The target is a DUF5063 domain-containing protein from Bacteroidota.

Target sequence: MSNTDENLTLSKSVLEMITVAHEFCLFMEKIDSYSQEDILNYFQKIIPLLYLKGSLLPDIKVADDSYMERYVTAETWEIIFNELRNKLKPLDNYWVLEFSDDTEATKANIADNLTDVYQDLKDFIILYTKNTQTARENAILECKIQFETHWGIRLLNAVKAIHQIKYNKQK

Starting minibinder: MLSIFEFFEIIDNMDDEDELQELLAEVKKVLYDSDNDDDEEFKLEIIISYIKEQLEKKKKKKKQ

Folding the sequences together gives this model.
Amino acid sequence: MSNTDENLTLSKSVLEMITVAHEFCLFMEKIDSYSQEDILNYFQKIIPLLYLKGSLLPDIKVADDSYMERYVTAETWEIIFNELRNKLKPLDNYWVLEFSDDTEATKANIADNLTDVYQDLKDFIILYTKNTQTARENAILECKIQFETHWGIRLLNAVKAIHQIKYNKQK
Amino acid sequence: MLSIFEFFEIIDNMDDEDELQELLAEVKKVLYDSDNDDDEEFKLEIIISYIKEQLEKKKKKKKQ
Repeated sequence: MSNTDENLTLSKSVLEMITVAHEFCLFMEKIDSYSQEDILNYFQKIIPLLYLKGSLLPDIKVADDSYMERYVTAETWEIIFNELRNKLKPLDNYWVLEFSDDTEATKANIADNLTDVYQDLKDFIILYTKNTQTARENAILECKIQFETHWGIRLLNAVKAIHQIKYNKQK
Repeated sequence: MLSIFEFFEIIDNMDDEDELQELLAEVKKVLYDSDNDDDEEFKLEIIISYIKEQLEKKKKKKKQ
């Protein structure tokens, strides 16, 4: 008989991750109610925290890996994106390239990156809170994979841009 | 209200099962008897889940 098997899906690291993810997603959903300055200040603080918590997600063994669902639609993504972009104008300037090429530096903006983070984390929250062991296992596994391949780097892109706005463009 | 991280630290340091049961009852009372917004409800449910997991771990240790 094993003597102390923790249920990793209810571990402190997972519960902290989903709590911070939930707070971030609620802030994004209510973005219109905040001033631009409050938005930038909040993101400056929550982004490093999300990144830290993502990096601490445990490796989860999934008994049934056939249970995966996506919830945030393209229509919802665009609504979240447009509301955030509108709050960040004119600070979210896009480069307009003189000719077509694959230069990505100015097309990666705060709103685009953080809405991608929102999509991944909202899907994580919804699946995890289905409250079956299988749903929790799959939610954590996918969240960790997406941290490594998708939303982790997007957090870093966003916070770099915010840092530059606050500290490198001073009058 | 205390942050979620402060609650987890408090819960981690509660060795007394009766204290954990009392805390669980108090958190449930706040969840069900108070007007909470969505963020507060989510946090309270997470705290409840953590308390229950700590109680289950103490139960398993007693059986060993």

All structures and binding effects here are computed predictions, not measurements.

## Mutant 1: F42N, I46S, E53N, Q64E

In binder helix 3, F42 packs against target I18, H22 and T129, I46 against target L15, and E53 against target L10. The terminal Q64 grazes target N3.

Here's the takeaway: predicted binding deteriorates sharply, and the starting design remains the incumbent. No reliable pose emerges, plausibly because small polar groups cannot replace the hydrophobic packing of F42 and I46.

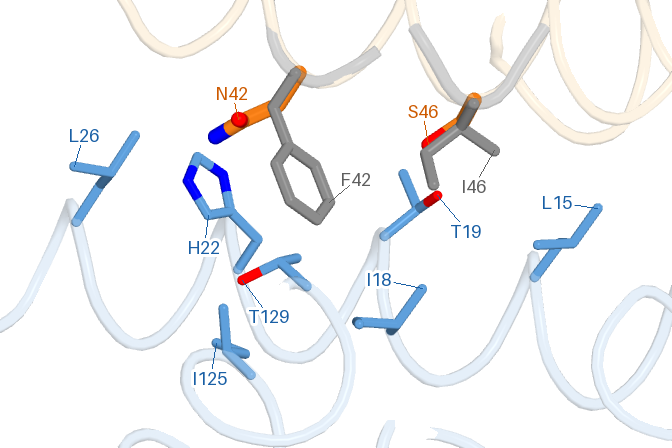
F42N and I46S overlaid on the earlier pose, with old side chains gray, new ones orange and target residues, including L15, I18 and H22, blue. Here and below, any dashes link polar atoms that lie close in one sampled model; some don't hold up in repeat predictions, and the text doesn't count them.

## Mutant 2: E45T, S49F, K52R

None of these helix 3 residues touches the target consistently.

In this mutant, the modelled interaction is strengthened, and all three edits carry forward. F49 lies against target L10, L15 and N131, while T45 and R52 make no steady contact. The ring probably helps by covering hydrophobic surface that serine left open, though it is not tested alone.

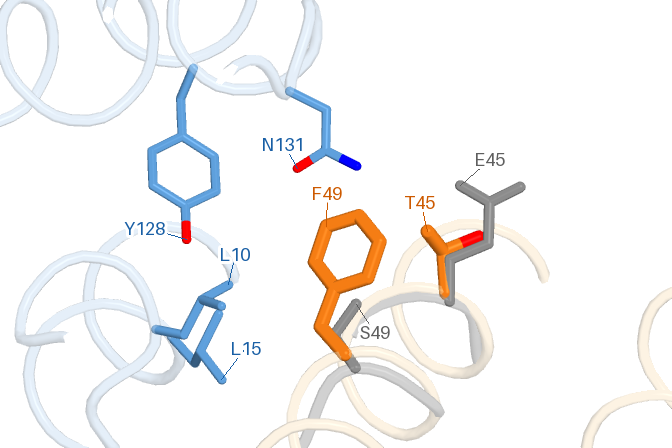
S49F and E45T with target L10, L15, Y128 and N131.

## Mutant 3: I4T, F42M, I46V

I4, in helix 1, rests on target T19. F42 covers target I18, T19, H22 and T129, and I46 meets target L15 and I18.

Judged against the incumbent, the predicted hold is far looser, so the edits are dropped. The pose becomes uncertain, perhaps because three packing residues lose hydrophobic bulk together.

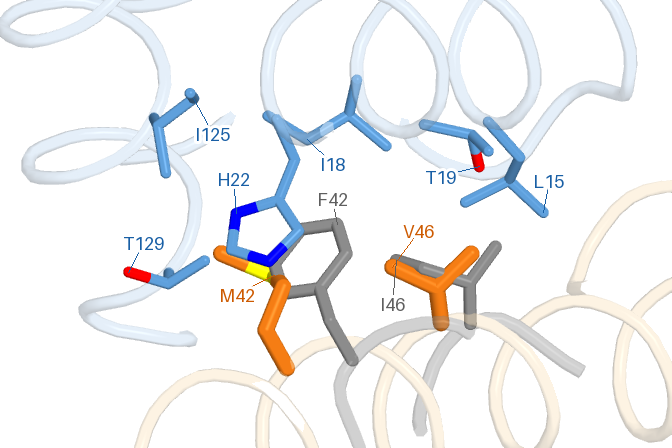
F42M and I46V with target L15, I18, T19 and H22.

## Mutant 4: D38E

D38, in helix 3, only brushes target H22.

This mutant is predicted to bind more tightly and becomes the incumbent. E38 packs against target L26, although it also approaches the like-charged target E29. This lone edit earns the credit, and its extra methylene probably makes L26 easier to reach.

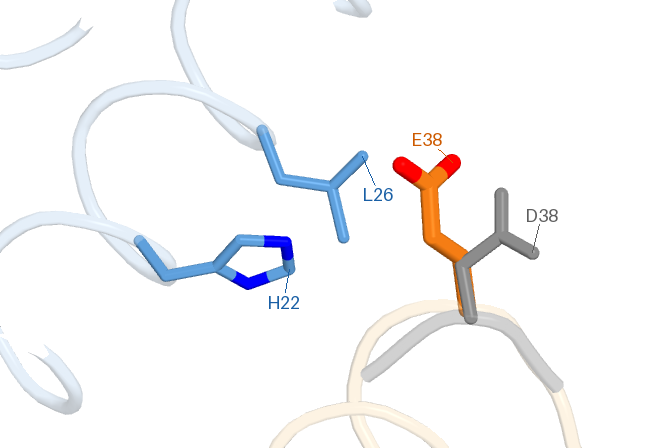
D38E with target H22 and L26.

## Mutant 5: F8V, N36G, E53D, K61R

F8, in helix 1, lies on target K12, L15 and E16. E53 packs against target L10 and hydrogen-bonds to the backbone of target N7. Loop residue N36 and helix 3 residue K61 have no steady partners.

If we introduce these edits, we see tighter predicted binding, and all four are kept. D53 hydrogen-bonds to N7 and packs against both N7 and L10. V8 only skims L15, R61 grazes target D5, and G36 stays clear.

Elsewhere, E38 gains a salt bridge to target K122, and binder F5 settles onto target L15 and T19. Binder I4, F5 and D12 lose their contacts with target T19, K53 and K12, respectively. The gain may come from this overall reseating.

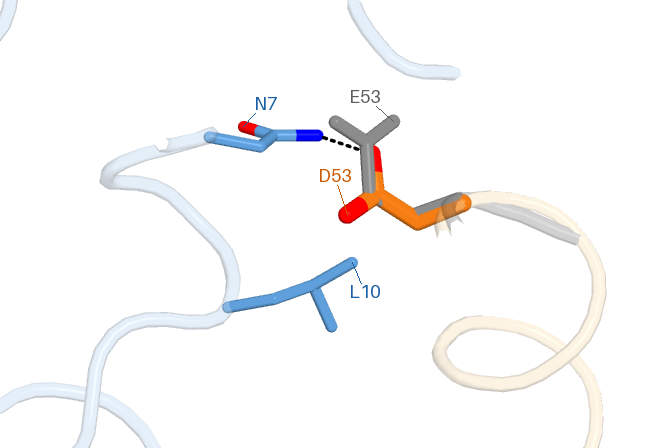
E53D with target N7 and L10, the old binder overlaid on the new pose.

## Mutant 6: F5N, F42M, K57R

F5 covers target L15, E16 and T19, while F42 spans target I18, T19, H22, I125 and T129. K57, in helix 3, leans on target D5.

Carrying these edits, the binder is expected to bind much worse, and the incumbent stands. N5 has no steady contact, and M42 retains only H22. R57 hydrogen-bonds to the D5 backbone, apparently too little to make up for two lost rings.

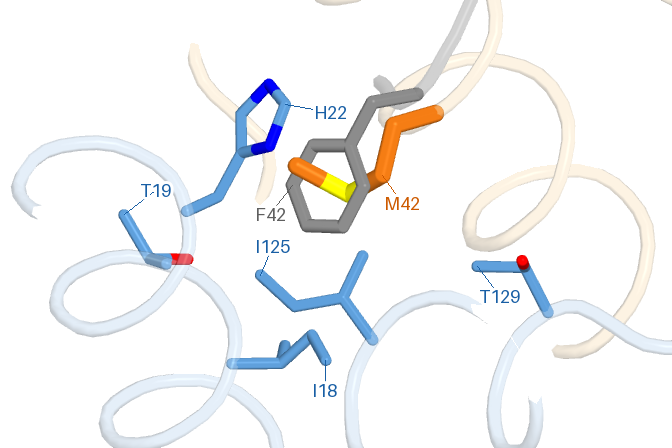
F42M with target I18, T19, H22, I125 and T129.

## Mutant 7: E38D, D53F, K57R

E38 touches target L26 and pairs with target K122. D53 engages target N7 and L10, and K57 contacts target D5.

The upshot is a steep fall in predicted binding, so nothing is kept. D38 loses L26 and the salt bridge but stays near target E29, likely leaving repulsion without compensation. F53 still packs but cannot supply the hydrogen bond, and R57 has no steady partner.

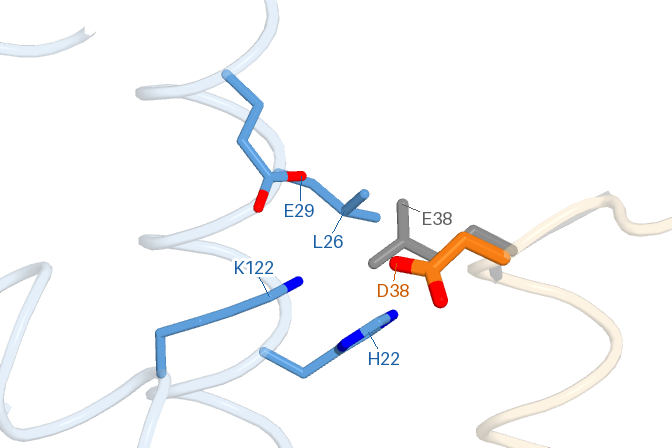
E38D with target H22, L26, E29 and K122.

## Mutant 8: I46V, I47L, F49M, R52K

In the incumbent, I46 rests on target Y128, and F49 on target Y128, T129, N131 and R136. R52 hydrogen-bonds to N131, while I47 makes no steady contact.

Here the modelled interaction is weakened, and the edits are discarded. M49 keeps the ring's partners and L47 stays clear, but V46 merely grazes target L15 and K52 only brushes N131. Losing the packing at 46 and the hydrogen bond at 52 may explain the decline.

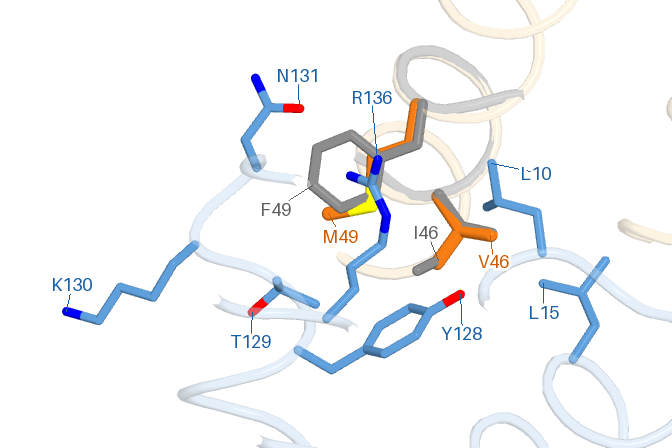
F49M and I46V with target L15, Y128, T129, N131 and R136.

## Mutant 9: F5M, F42H, F49V, R52Y

These edits replace the rings lying on target L15 (F5), H22 (F42) and Y128 (F49), plus the arginine bonded to target N131.

Against the incumbent, the computed grip is looser, and the mutant is set aside. The pose shifts: H42 keeps only target I125 and T129, V49 moves to target L10, Y52 disengages, and E38 loses its salt bridge. M5 preserves its packing and adds a backbone hydrogen bond to target T19. New helix 1 contacts may cushion the losses along helix 3.

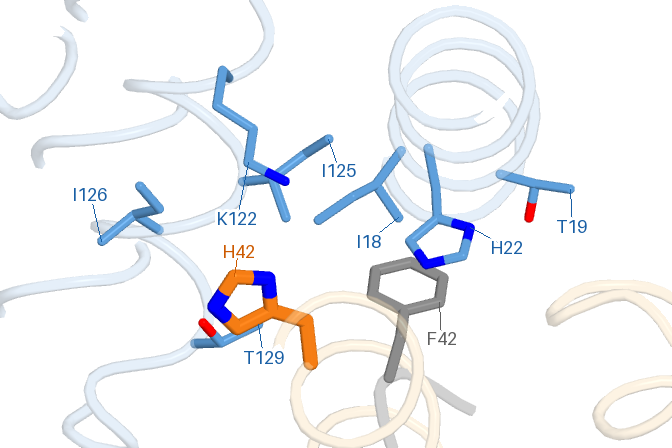
F42H with target I18, T19, H22, I125 and T129.

## Mutant 10: E38P, D39Y, F42L, Y50F

E38 and D39 both touch target L26, with E38 also pairing with target K122 and D39 hydrogen-bonding to target H22. F42 packs against H22 and its neighbors, while Y50 skims target L10 and L15.

This mutant is predicted to bind far less tightly and is not retained. It has no dependable pose. Removing both acids, shrinking F42 and placing proline in a helix could each contribute.

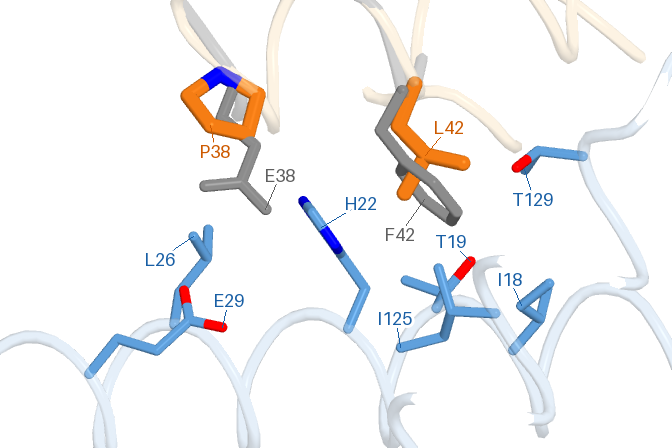
F42L and E38P overlaid on the earlier pose, with target I18, H22, L26 and E29.

## Mutant 11: I46L, F49T, Y50M, D53I

I46 and F49 share target Y128, Y50 lightly touches target L10 and L15, and D53 hydrogen-bonds to target N7.

With these edits, we see much looser predicted binding, leaving the incumbent in place. The binder cannot be positioned reliably. Threonine probably covers too little of the F49 site, and isoleucine lacks aspartate's hydrogen-bonding group.

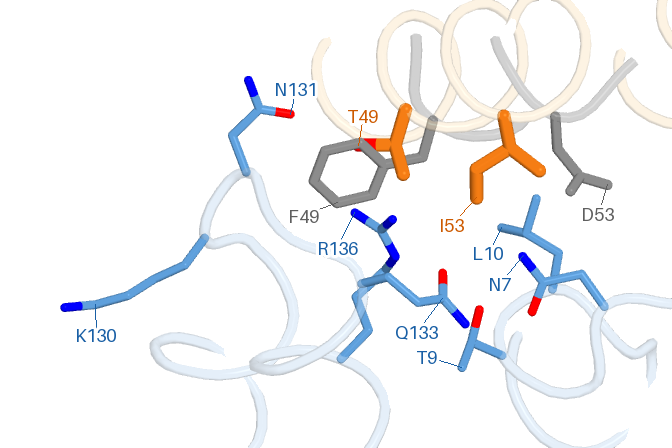
F49T and D53I with target N7, L10, N131 and R136.

## Mutant 12: E6K, V30M, K63A

These residues sit in helices 1, 2 and 3, respectively, and none has a steady target contact.

Carrying the edits, the binder is expected to bind better and takes over as the incumbent. The new residues make no steady contact either, so the gain has no direct explanation at the interface.

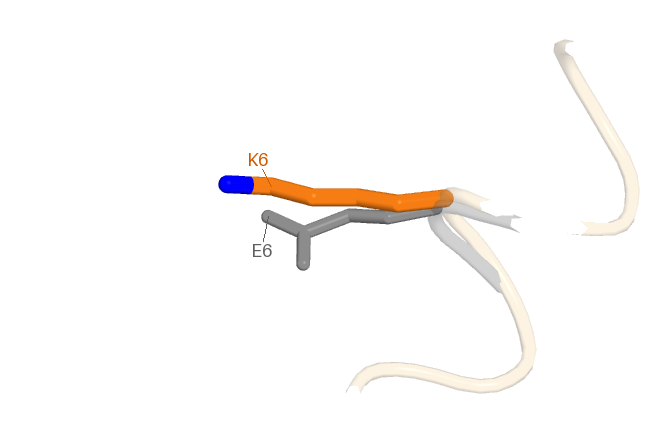
E6K, with no target residue close enough to draw.

## Mutant 13: E38D, D39E, D53S

The three original acids link to the target: E38 to K122, D39 to H22 and D53 to N7.

The takeaway is a large loss of predicted binding, and the edits are dropped. D38 still manages to touch target L26 and hydrogen-bonds to H22, but loses the salt bridge. E39 keeps only L26, and S53 scarcely reaches N7 or target L10. Side-chain length seems to matter even when charge is conserved.

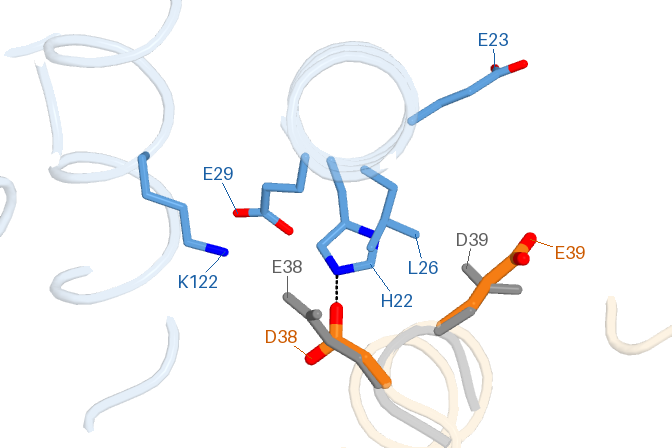
E38D and D39E with target H22, L26, E29 and K122.

## Mutant 14: D39L, Y50T, R52G, D53E

D39, R52 and D53 hydrogen-bond to target H22, N131 and N7, respectively. Y50 now packs against target L10 and L15.

The modelled interaction is greatly weakened, so the incumbent stays. No trustworthy pose is found. L39 and G52 cannot form side-chain hydrogen bonds, and glycine may loosen the helix. Glutamate at 53 worked in earlier incumbents, making it a less likely sole cause.

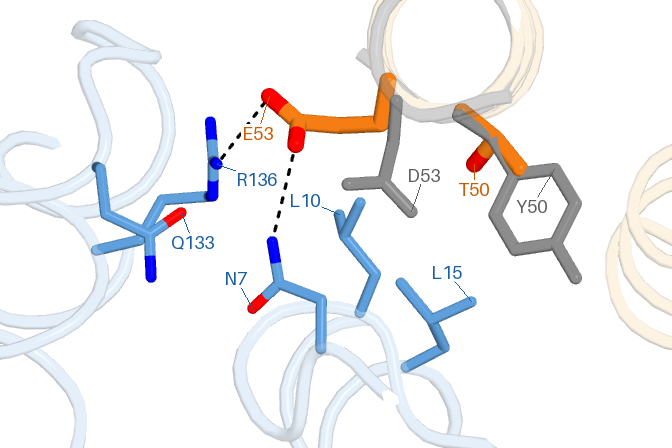
D53E and Y50T with target N7, L10 and L15.

## Mutant 15: E38N, F42H, R52V

E38 contacts target L26 and K122, F42 bridges the target helices bearing I18 and I125, and R52 bonds to target N131.

Relative to the incumbent, the predicted hold is much looser, and the edits are discarded. N38 and V52 lose steady contact. H42 retains target H22, I125 and T129 but not I18 or T19, suggesting that a smaller, polar ring fills this site poorly.

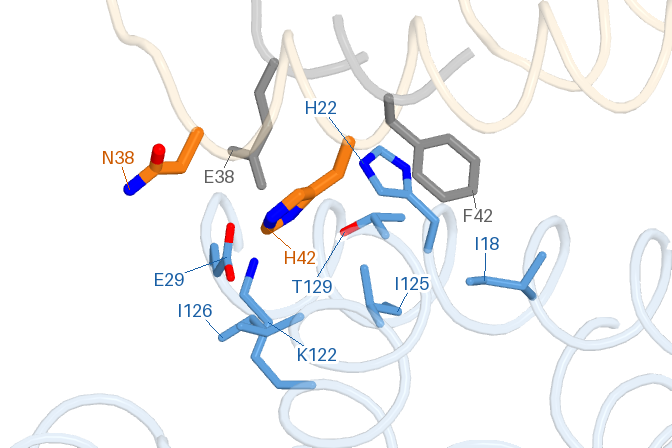
F42H and E38N with target I18, H22, K122, I125 and T129.

## Mutant 16: F5W, D39E, Y50K

F5 lies on target L15 and E16, D39 engages target H22 and L26, and Y50 covers target L10 and L15.

This mutant is computed to bind far less tightly and is not kept. W5 holds the same partners, but E39 again loses the H22 hydrogen bond, K50 loses L15, and D53 stops packing against target N7. These helix 3 losses are the likelier cause.

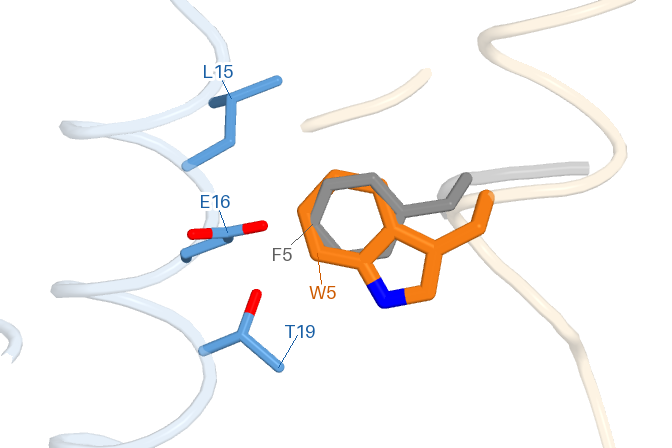
F5W with target L15, E16 and T19.

## What this target wants

Mutant 12 is the best overall, with a confidently modelled interface and far stronger predicted binding than the start. It carries E6K, F8V, V30M, N36G, D38E, E45T, S49F, K52R, E53D, K61R and K63A.

Final sequence: MLSIFKFVEIIDNMDDEDELQELLAEVKKMLYDSDGDEDEEFKLTIIIFYIRDQLEKKKKRKAQ

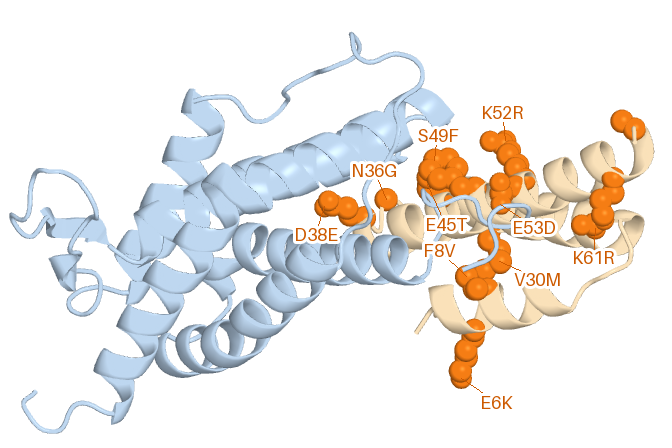
The final complex, with the target pale blue, the binder pale orange and side chains changed from the start as orange spheres.

The predictions favor a hydrophobic face on helix 3: F42 between target I18, H22 and I125, I46 and F49 against target Y128, and Y50 on target L10 and L15. From helix 1, F5 adds packing on L15, while position 8 tolerates losing its ring.

Around that face, they favor polar groups of the right length: glutamate at 38 for target K122 and L26, aspartate at 39 for target H22, arginine at 52 for target N131, and aspartate at 53 for target N7.

They disfavor shrinking the hydrophobic residues of helix 3, making them polar, or trading glutamate at 38 and aspartate at 39 for each other. Every mutant replacing F42 fares worse, although only the preference at 38 rests on an edit tested alone.